# A nanobody against a VOC domain-containing protein

A glutamine on a helix of the target, a VOC domain-containing protein, sits in a cluster of hydrogen bonds from the starting nanobody's CDR2 and CDR3. Nothing here is measured in a lab: both the structures and the effects of mutations are computed predictions.

Target: MKILQTLSRLYVNDLTSALEFHEELLGSPAAMRFKIPQIGLELAQIENILLIAGSDEALKPFRSTQATFLVDSLDEFKAYLEEKGAEILRGPNKVPTGKNMTVKHPDGSIVEYVEHSNRPENKK

Starting binder: QVQLQESGGGLVQAGGSLRLSCAASGSIYSILATGWYRQAPGKQRELLASIINTGYTRYADSVKDRFTISRDNAKNTVYLQINSLKPEDTAVYYCNSLVQIGFLRYRDYWGQGTQVTVSS

Backbone model:
């Protein structure tokens, strides 16, 4: 049961200006950039930062999630977290690379857990 | 792979209504969102409405008072109710499913389209 990477989720209204700022701050270019018109969002990852951009309305269903943890085994984390009194808010959801879920920890913090069964996409 | 089948199109008089259906089948990976698009001849495909897996809906301003998107999870089917139709709504209507295929990896799946023709 191991956390492979932690990502801070930063919710912003404009991706271009946020990318310029964070790429300079971290000294690294964004690995990837996506538009997702169906949910009104644009996403980019820079090292351990996940930038999530959209209007305040578009962000509303997502902004309560504070972090994303990439993990080795979702099932082990689920069992552990439930034993510790955490609440599964969404999932587990199957994807080709494994599973993901969103969890409310006992302290009220909300974290997305993403299983990578082979390799994290951001290592490449 | 997700396969999408649209239905419910046809010829209708101005002021009429249709209910379009989008049935999803195949490998059931997490569908993040389903959207309805349309494309008139010589125009770009435009997003009309979408519903995300949490149930939250979005609409283009041009249709938000006349169109309603809804989902029946038991049937893996998303509906678009299109009311008060005008000749300018004449187009091929496409269903789209946005599927998560990995961390920060997504894929669009498209149906073949259903024709809506609105006569004056």
């Amino acid at each position: 049961m191991k956390i492979l990477q932690t990502l801070s989720r930063l919710y912003v209204n404009d991706l271009t200006s946020a990318l310029e700022f964070h790429e300079e701050l971290l000294g690294s270019p964004a690995a990837m950039r996506f538009k997702i018109p169906q949910i009104g969002l644009e996403l980019a990852q820079i090292e351990n930062i996940l930038l999530i951009a959209g209007s305040d309305e578009a962000l509303k269903p997502f902004r309560s999630t504070q972090a994303t943890f990439l993990v080795d085994s979702l099932d082990e984390f689920k069992a552990y977290l439930e034993e510790k009194g955490a609440e599964i808010l969404r999932g587990p959801n199957k994807v080709p690379t494994g599973k993901n879920m969103t969890v409310k920890h006992p302290d009220g913090s909300i974290v997305e857990y993403v299983e990578h069964s082979n390799r994290p996409e951001n290592k490449k | 792979q997700v396969q999408l089948q649209e239905s419910g199109g046809g010829l209708v008089q101005a002021g009429g209504s249709l209910r379009l259906s989008c049935a999803a089948s195949g490998s059931i990976y997490s569908i993040l969102a389903t959207g309805w698009y349309r494309q008139a001849p010589g125009k770009q495909r435009e997003l009309l409405a979408s519903i995300i897996n949490t149930g939250y809906t979005r609409y283009a301003d041009s249709v938000k008072d006349r169109f309603t998107i809804s989902r029946d999870n038991a049937k893996n089917t998303v509906y678009l109710q299109i009311n008060s139709l005008k000749p300018e709504d004449t187009a091929v209507y496409y269903c789209n499913s946005l599927v998560q295929i990995g961390f920060l990896r997504y894929r669009d799946y498209w149906g073949q389209g259903t024709q809506v023709t609105v006569s004056s």

Numbering runs sequentially along each chain and follows no antibody scheme. The glutamine is target Gln38, held by binder Ser50, Asn96 and Asp108. Each candidate is built on the reference, the best design so far, and compared with it.

## The CDR loops around the target's helices and strands

In R58Y+L104T, the replaced Arg58 lies against target Ile39, and Leu104 against target Phe34, Gln45 and Leu50. The pair seems highly unfavorable to predicted binding. No reliable pose emerges, so contacts cannot show which mutation is responsible.

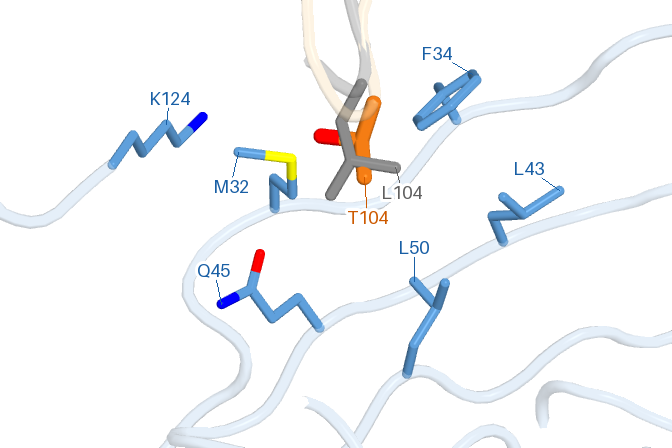
L104T, with the old side chain gray, the new one orange, and target residues including Phe34, Gln45 and Leu50 blue. Dashes in these pictures mark polar contacts in a single prediction; the text counts only contacts that most of the models share.

S30N+Q100E changes Ser30, whose backbone bonds to that of target Lys94, and Gln100, which touches target Val95 and hydrogen-bonds to target Asn100. This candidate is predicted to bind more strongly and becomes the reference. Asn30 bonds to the Lys94 backbone, while Glu100 stays on Val95 despite the nearby like charge of target Glu112. Binder Tyr56 gains target Lys60, and binder Ile101 forms a backbone bond with target Thr97. A better seat on this target loop may explain the gain, though neither mutation is isolated.

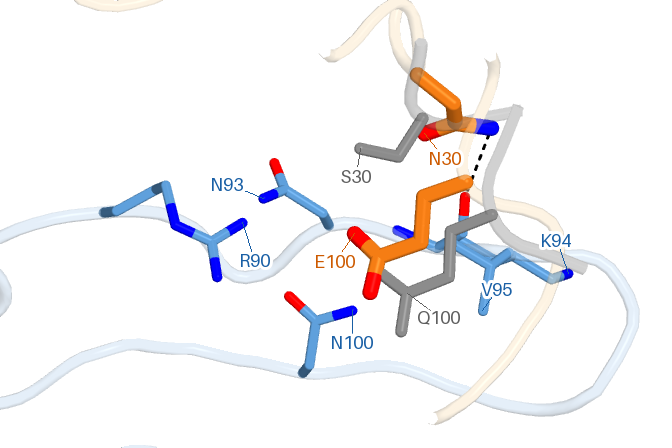
S30N+Q100E with target Lys94, Val95 and Asn100.

Y56W+L98E replaces Tyr56, resting on target Lys60 and Pro61, and Leu98, resting on target Ile36 and Gln38. Relative to the reference, it strongly disfavors the modelled complex. The pose is uncertain, but placing a carboxylate against nonpolar Ile36 is a plausible cost.

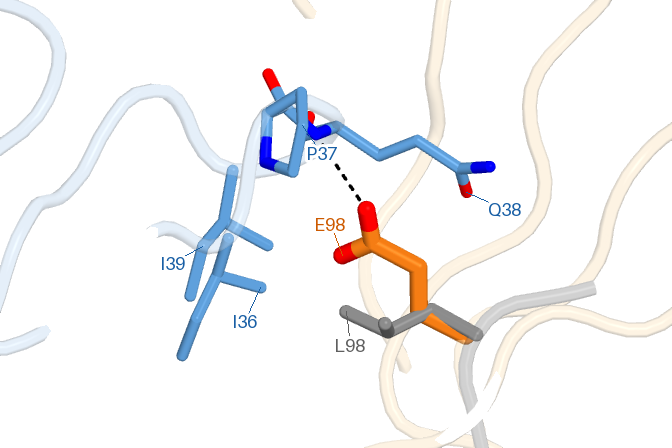
L98E with target Ile36, Pro37, Gln38 and Ile39.

N30Y+Y56R alters Asn30, bonded to the target Lys94 backbone, and Tyr56, on target Lys60 and Pro61. The computed binding verdict is very unfavorable. Tyr30 lies along target Lys94, Val95 and Pro96 without the hydrogen bond. Arg56 bonds to the target Glu57 backbone, and binder Ile52 leaves target Pro61 and Phe62. The lost bond and packing may outweigh the new contacts.

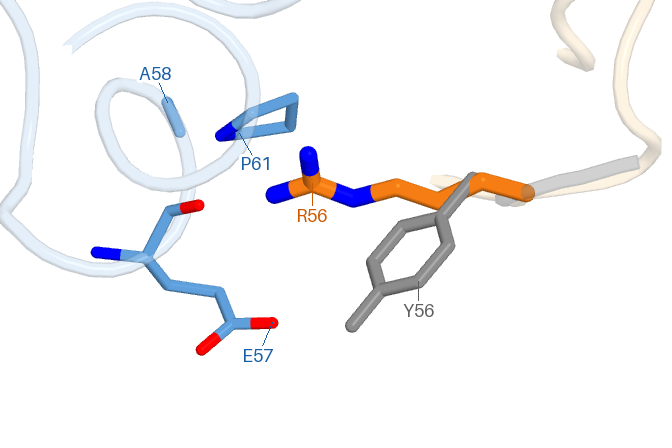
Y56R with target Glu57, Ala58 and Pro61, the old binder overlaid on the new pose.

R58W+L104W replaces Arg58, now against target Ile39, Gly40 and Ala58, and Leu104, against target Met32, Phe34, Gln45 and Leu50. Swapped into the reference, the pair is expected to impair binding severely. There is no dependable pose to inspect, although an indole may be too bulky for either site.

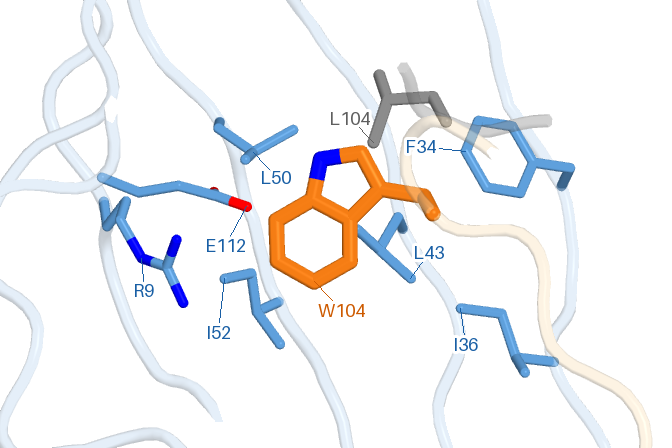
L104W with target Phe34, Ile36, Leu43 and Leu50.

## CDR2 and the surface around target Ile39

I52L+Y56H+R58L changes Ile52, on target Ile39, Pro61 and Phe62; Tyr56, on target Lys60 and Pro61; and Arg58, on target Ile39, Gly40 and Ala58. The prediction is a stronger interface, and this becomes the reference. Leu52 keeps Ile39 and Phe62, His56 touches Pro61 and bonds to the target Glu57 backbone, and Leu58 covers Ile39, Glu57 and Ala58. Binder Ala33 also reaches target Gln38. Together, these fairly compact side chains probably fit the largely nonpolar patch more closely.

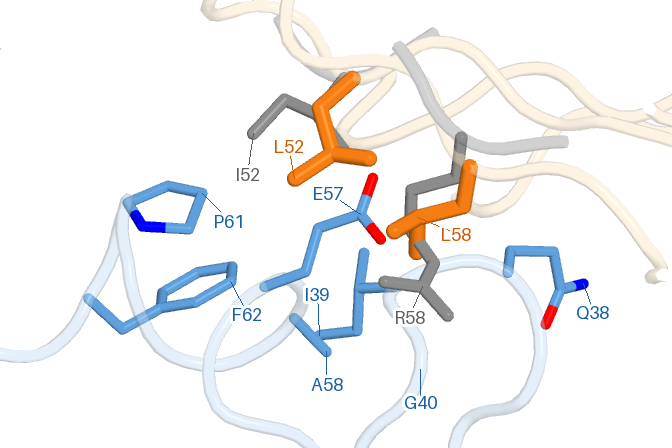
I52L+R58L with target Ile39, Glu57, Ala58 and Phe62.

L52Y+N96R replaces Leu52, on target Ile39 and Phe62, and Asn96, bonded to target Gln38. In the reference, the pair appears unfavorable to predicted binding. Tyr52 adds target Pro61, but Arg96 only leans on Gln38. Binder Asn30 loses its bond to target Lys94, and binder Leu47 leaves target Pro37. Added packing apparently fails to repay the lost hydrogen bonds.

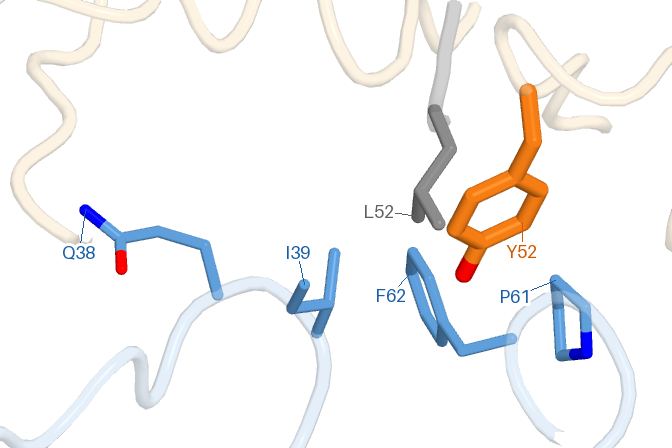
L52Y with target Ile39, Pro61 and Phe62.

H56N+R105P changes His56, which bonds to target Glu57 and touches Pro61, and Arg105, which grazes target Thr97. This candidate is predicted to bind much less strongly. The pose shifts: Pro105 meets Thr97, Asn56 hardly reaches Glu57, and binder Leu58 leaves target Ala58. Either losing the histidine's hold or constraining CDR3 with proline could be the cause.

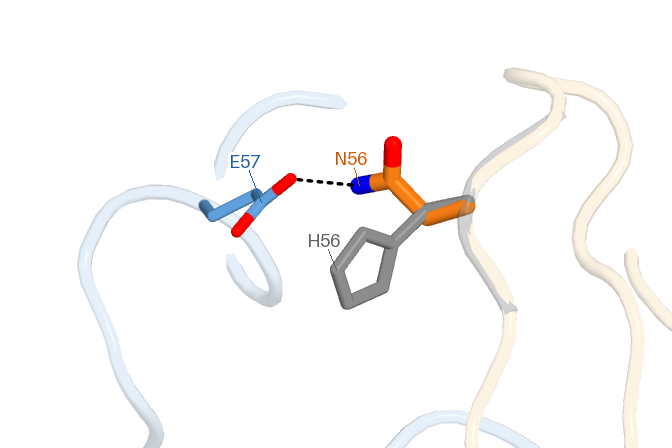
H56N with target Glu57, the old binder overlaid on the new pose.

## CDR1 and the residues around target Gln38

N30R+L32F replaces Asn30, bonded to the target Lys94 backbone, and Leu32, on target Ile39. Against the reference, it seems to disfavor the modelled complex. Arg30 trades the bond for contact with target Pro96, and Phe32 adds target Phe62. Binder Ala33 and Leu47 leave target Gln38 and Pro37, suggesting that the larger residues lift the binder off that helix.

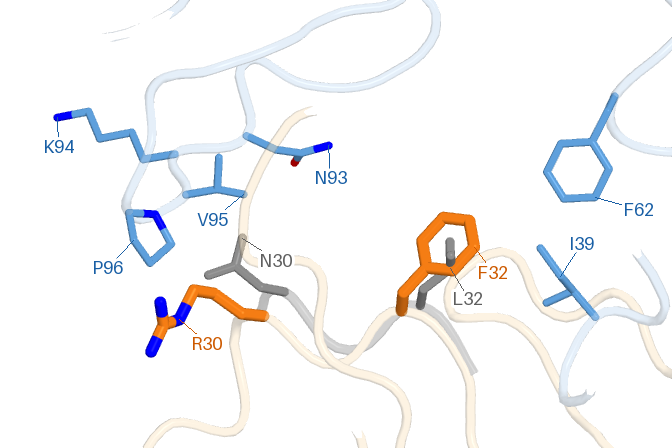
N30R+L32F with target Ile39, Phe62, Lys94 and Pro96.

L52V+L58R+L98H changes Leu52, on target Ile39 and Phe62; Leu58, on target Ile39, Glu57 and Ala58; and Leu98, on target Ile36 and Gln38. Here the predicted verdict on binding is strongly unfavorable. Val52 and His98 keep the same partners, Arg58 retains only Ile39, and binder Ala33 leaves Gln38. These modest changes do not fully explain the drop, though a polar histidine may suit Ile36 poorly.

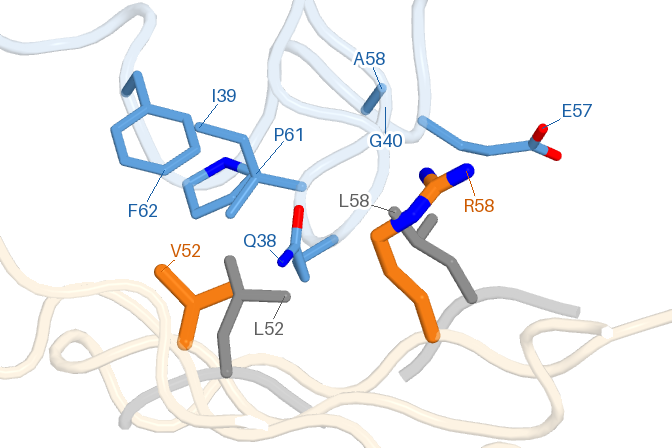
L52V+L58R with target Ile39, Glu57, Ala58 and Phe62.

S50E+L58P replaces Ser50, bonded to the target Gln38 backbone, and Leu58, on target Ile39, Glu57 and Ala58. Placed in the reference, it sharply impairs computed binding. Glu50 merely brushes Gln38 and Ile39, Pro58 has no lasting contact, and binder Ala33 and Leu47 lose their hold on that helix. Glutamate probably cannot fit where serine does, and proline may distort the binder's backbone.

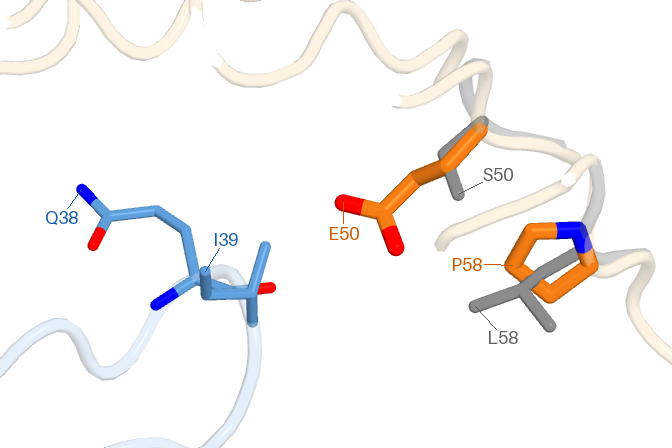
S50E+L58P with target Gln38 and Ile39, the old binder overlaid on the new pose.

L98T+I101K alters Leu98, on target Ile36 and Gln38, and Ile101, which rests on target Pro96 and bonds through its backbone to Thr97. The modelled interface weakens. Thr98 and the backbones of binder Ala33 and Gly35 now bond to Gln38, while binder Asp108 stops doing so. Lys101 only skims the target loop, and binder Asn30 releases target Lys94. The new bonds seem not to compensate for the loosened loop.

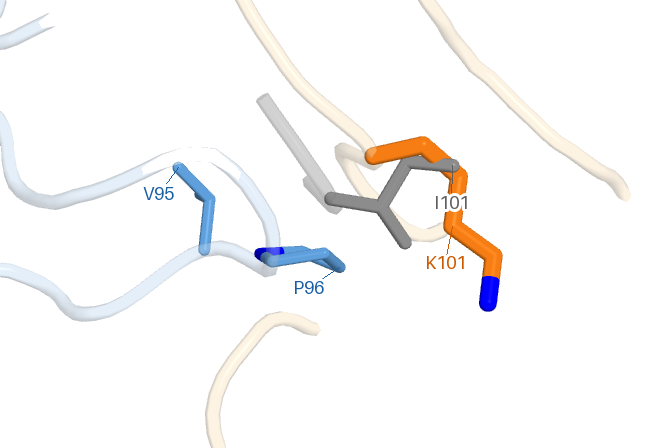
I101K with target Val95 and Pro96.

## The CDR2 flank and the rim

L52H+L58F+R105F replaces Leu52 and Leu58, both against target Ile39, and Arg105, in glancing contact with target Thr97. The combination looks very unfavorable to predicted binding. No trustworthy pose results; the rings may crowd Ile39, but contacts cannot confirm it.

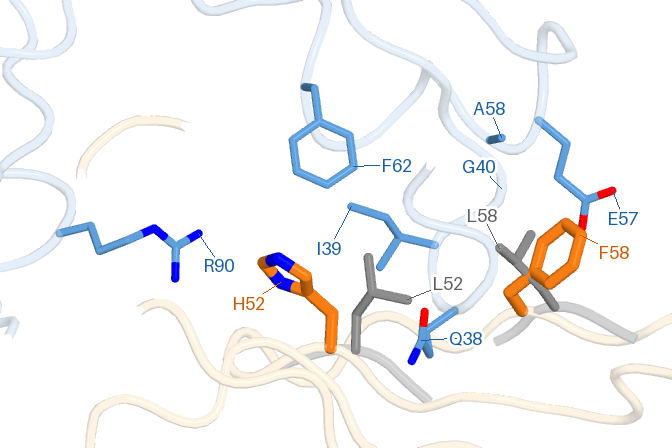
L52H+L58F with target Ile39, Glu57, Ala58 and Phe62.

Y29S+T57K changes Tyr29, which has no persistent target contact in the reference, and Thr57, which grazes target Glu57. This candidate is expected to bind more strongly and becomes the reference. Ser29 and Lys57 remain just as peripheral, so contacts do not explain the gain. Longer-range attraction between Lys57 and Glu57 is one possibility.

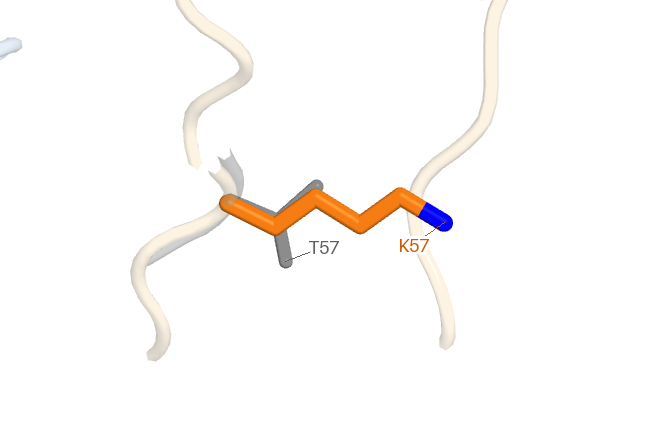
T57K, with no target residue near enough to draw.

## CDR3 on the target's strands

G102D+L104Y+D108I replaces Gly102, brushing target Val95 and Thr97; Leu104, on target Met32, Phe34 and Leu50; and Asp108, bonded to target Gln38. Compared with the reference, it is predicted to disfavor complex formation greatly, and the pose is unresolved. Lost glycine flexibility, an oversized tyrosine and the loss of a hydrogen-bonding side chain are all possible causes.

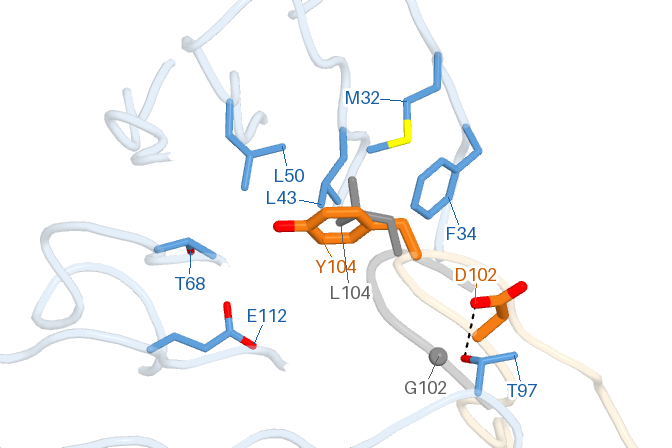
G102D+L104Y with target Met32, Phe34, Leu50 and Thr97.

A33M+L98M+F103Y changes Ala33, on target Gln38; Leu98, on target Ile36 and Gln38; and Phe103, nestled among target Leu7, Thr68, Leu70, Val114 and His116. The computed verdict on binding is highly unfavorable, with no settled pose. The methionines may crowd Gln38, or the added hydroxyl may be costly in a mostly nonpolar pocket.

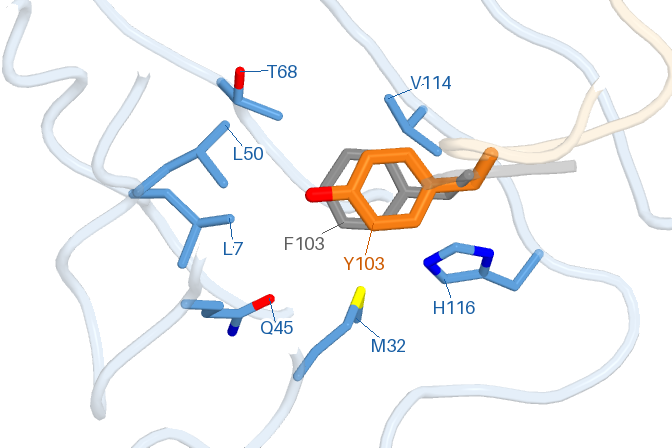
F103Y with target Leu7, Thr68, Val114 and His116.

## The whole interface

The best design carries Y29S+S30N+I52L+Y56H+T57K+R58L+Q100E. Its interface is confidently modelled, and its predicted binding is far better than that of the starting binder.

Final binder: QVQLQESGGGLVQAGGSLRLSCAASGSISNILATGWYRQAPGKQRELLASILNTGHKLYADSVKDRFTISRDNAKNTVYLQINSLKPEDTAVYYCNSLVEIGFLRYRDYWGQGTQVTVSS

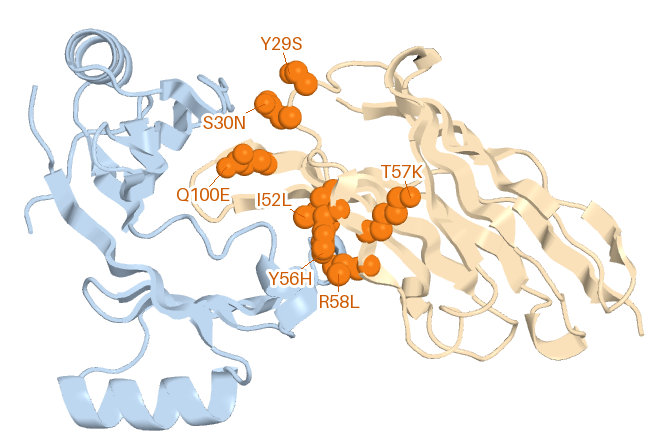
The final complex, with the target pale blue, the binder pale orange and side chains that differ from the start as orange spheres.

Every candidate combines mutations, so preferences at single positions are inferences. The predictions favor small polar partners for target Gln38 at binder Ser50, Asn96 and Asp108, with Ala33 and Leu98 alongside. On the target's nonpolar strands they favor binder Phe103 and Leu104. Around target Ile39 they favor leucines at binder positions 32, 52 and 58, with His56 bonding to the target Glu57 backbone while touching Pro61. Along the target loop from Lys94 to Thr97, they favor hydrogen bonds from binder Asn30 and the backbone of Ile101, whose side chain covers target Pro96.

The predictions argue against aromatic residues at binder positions 52, 58 and 104, polar or charged replacements for Leu98 and Ile101, bulky residues at position 30, and trading established hydrogen bonds for extra packing.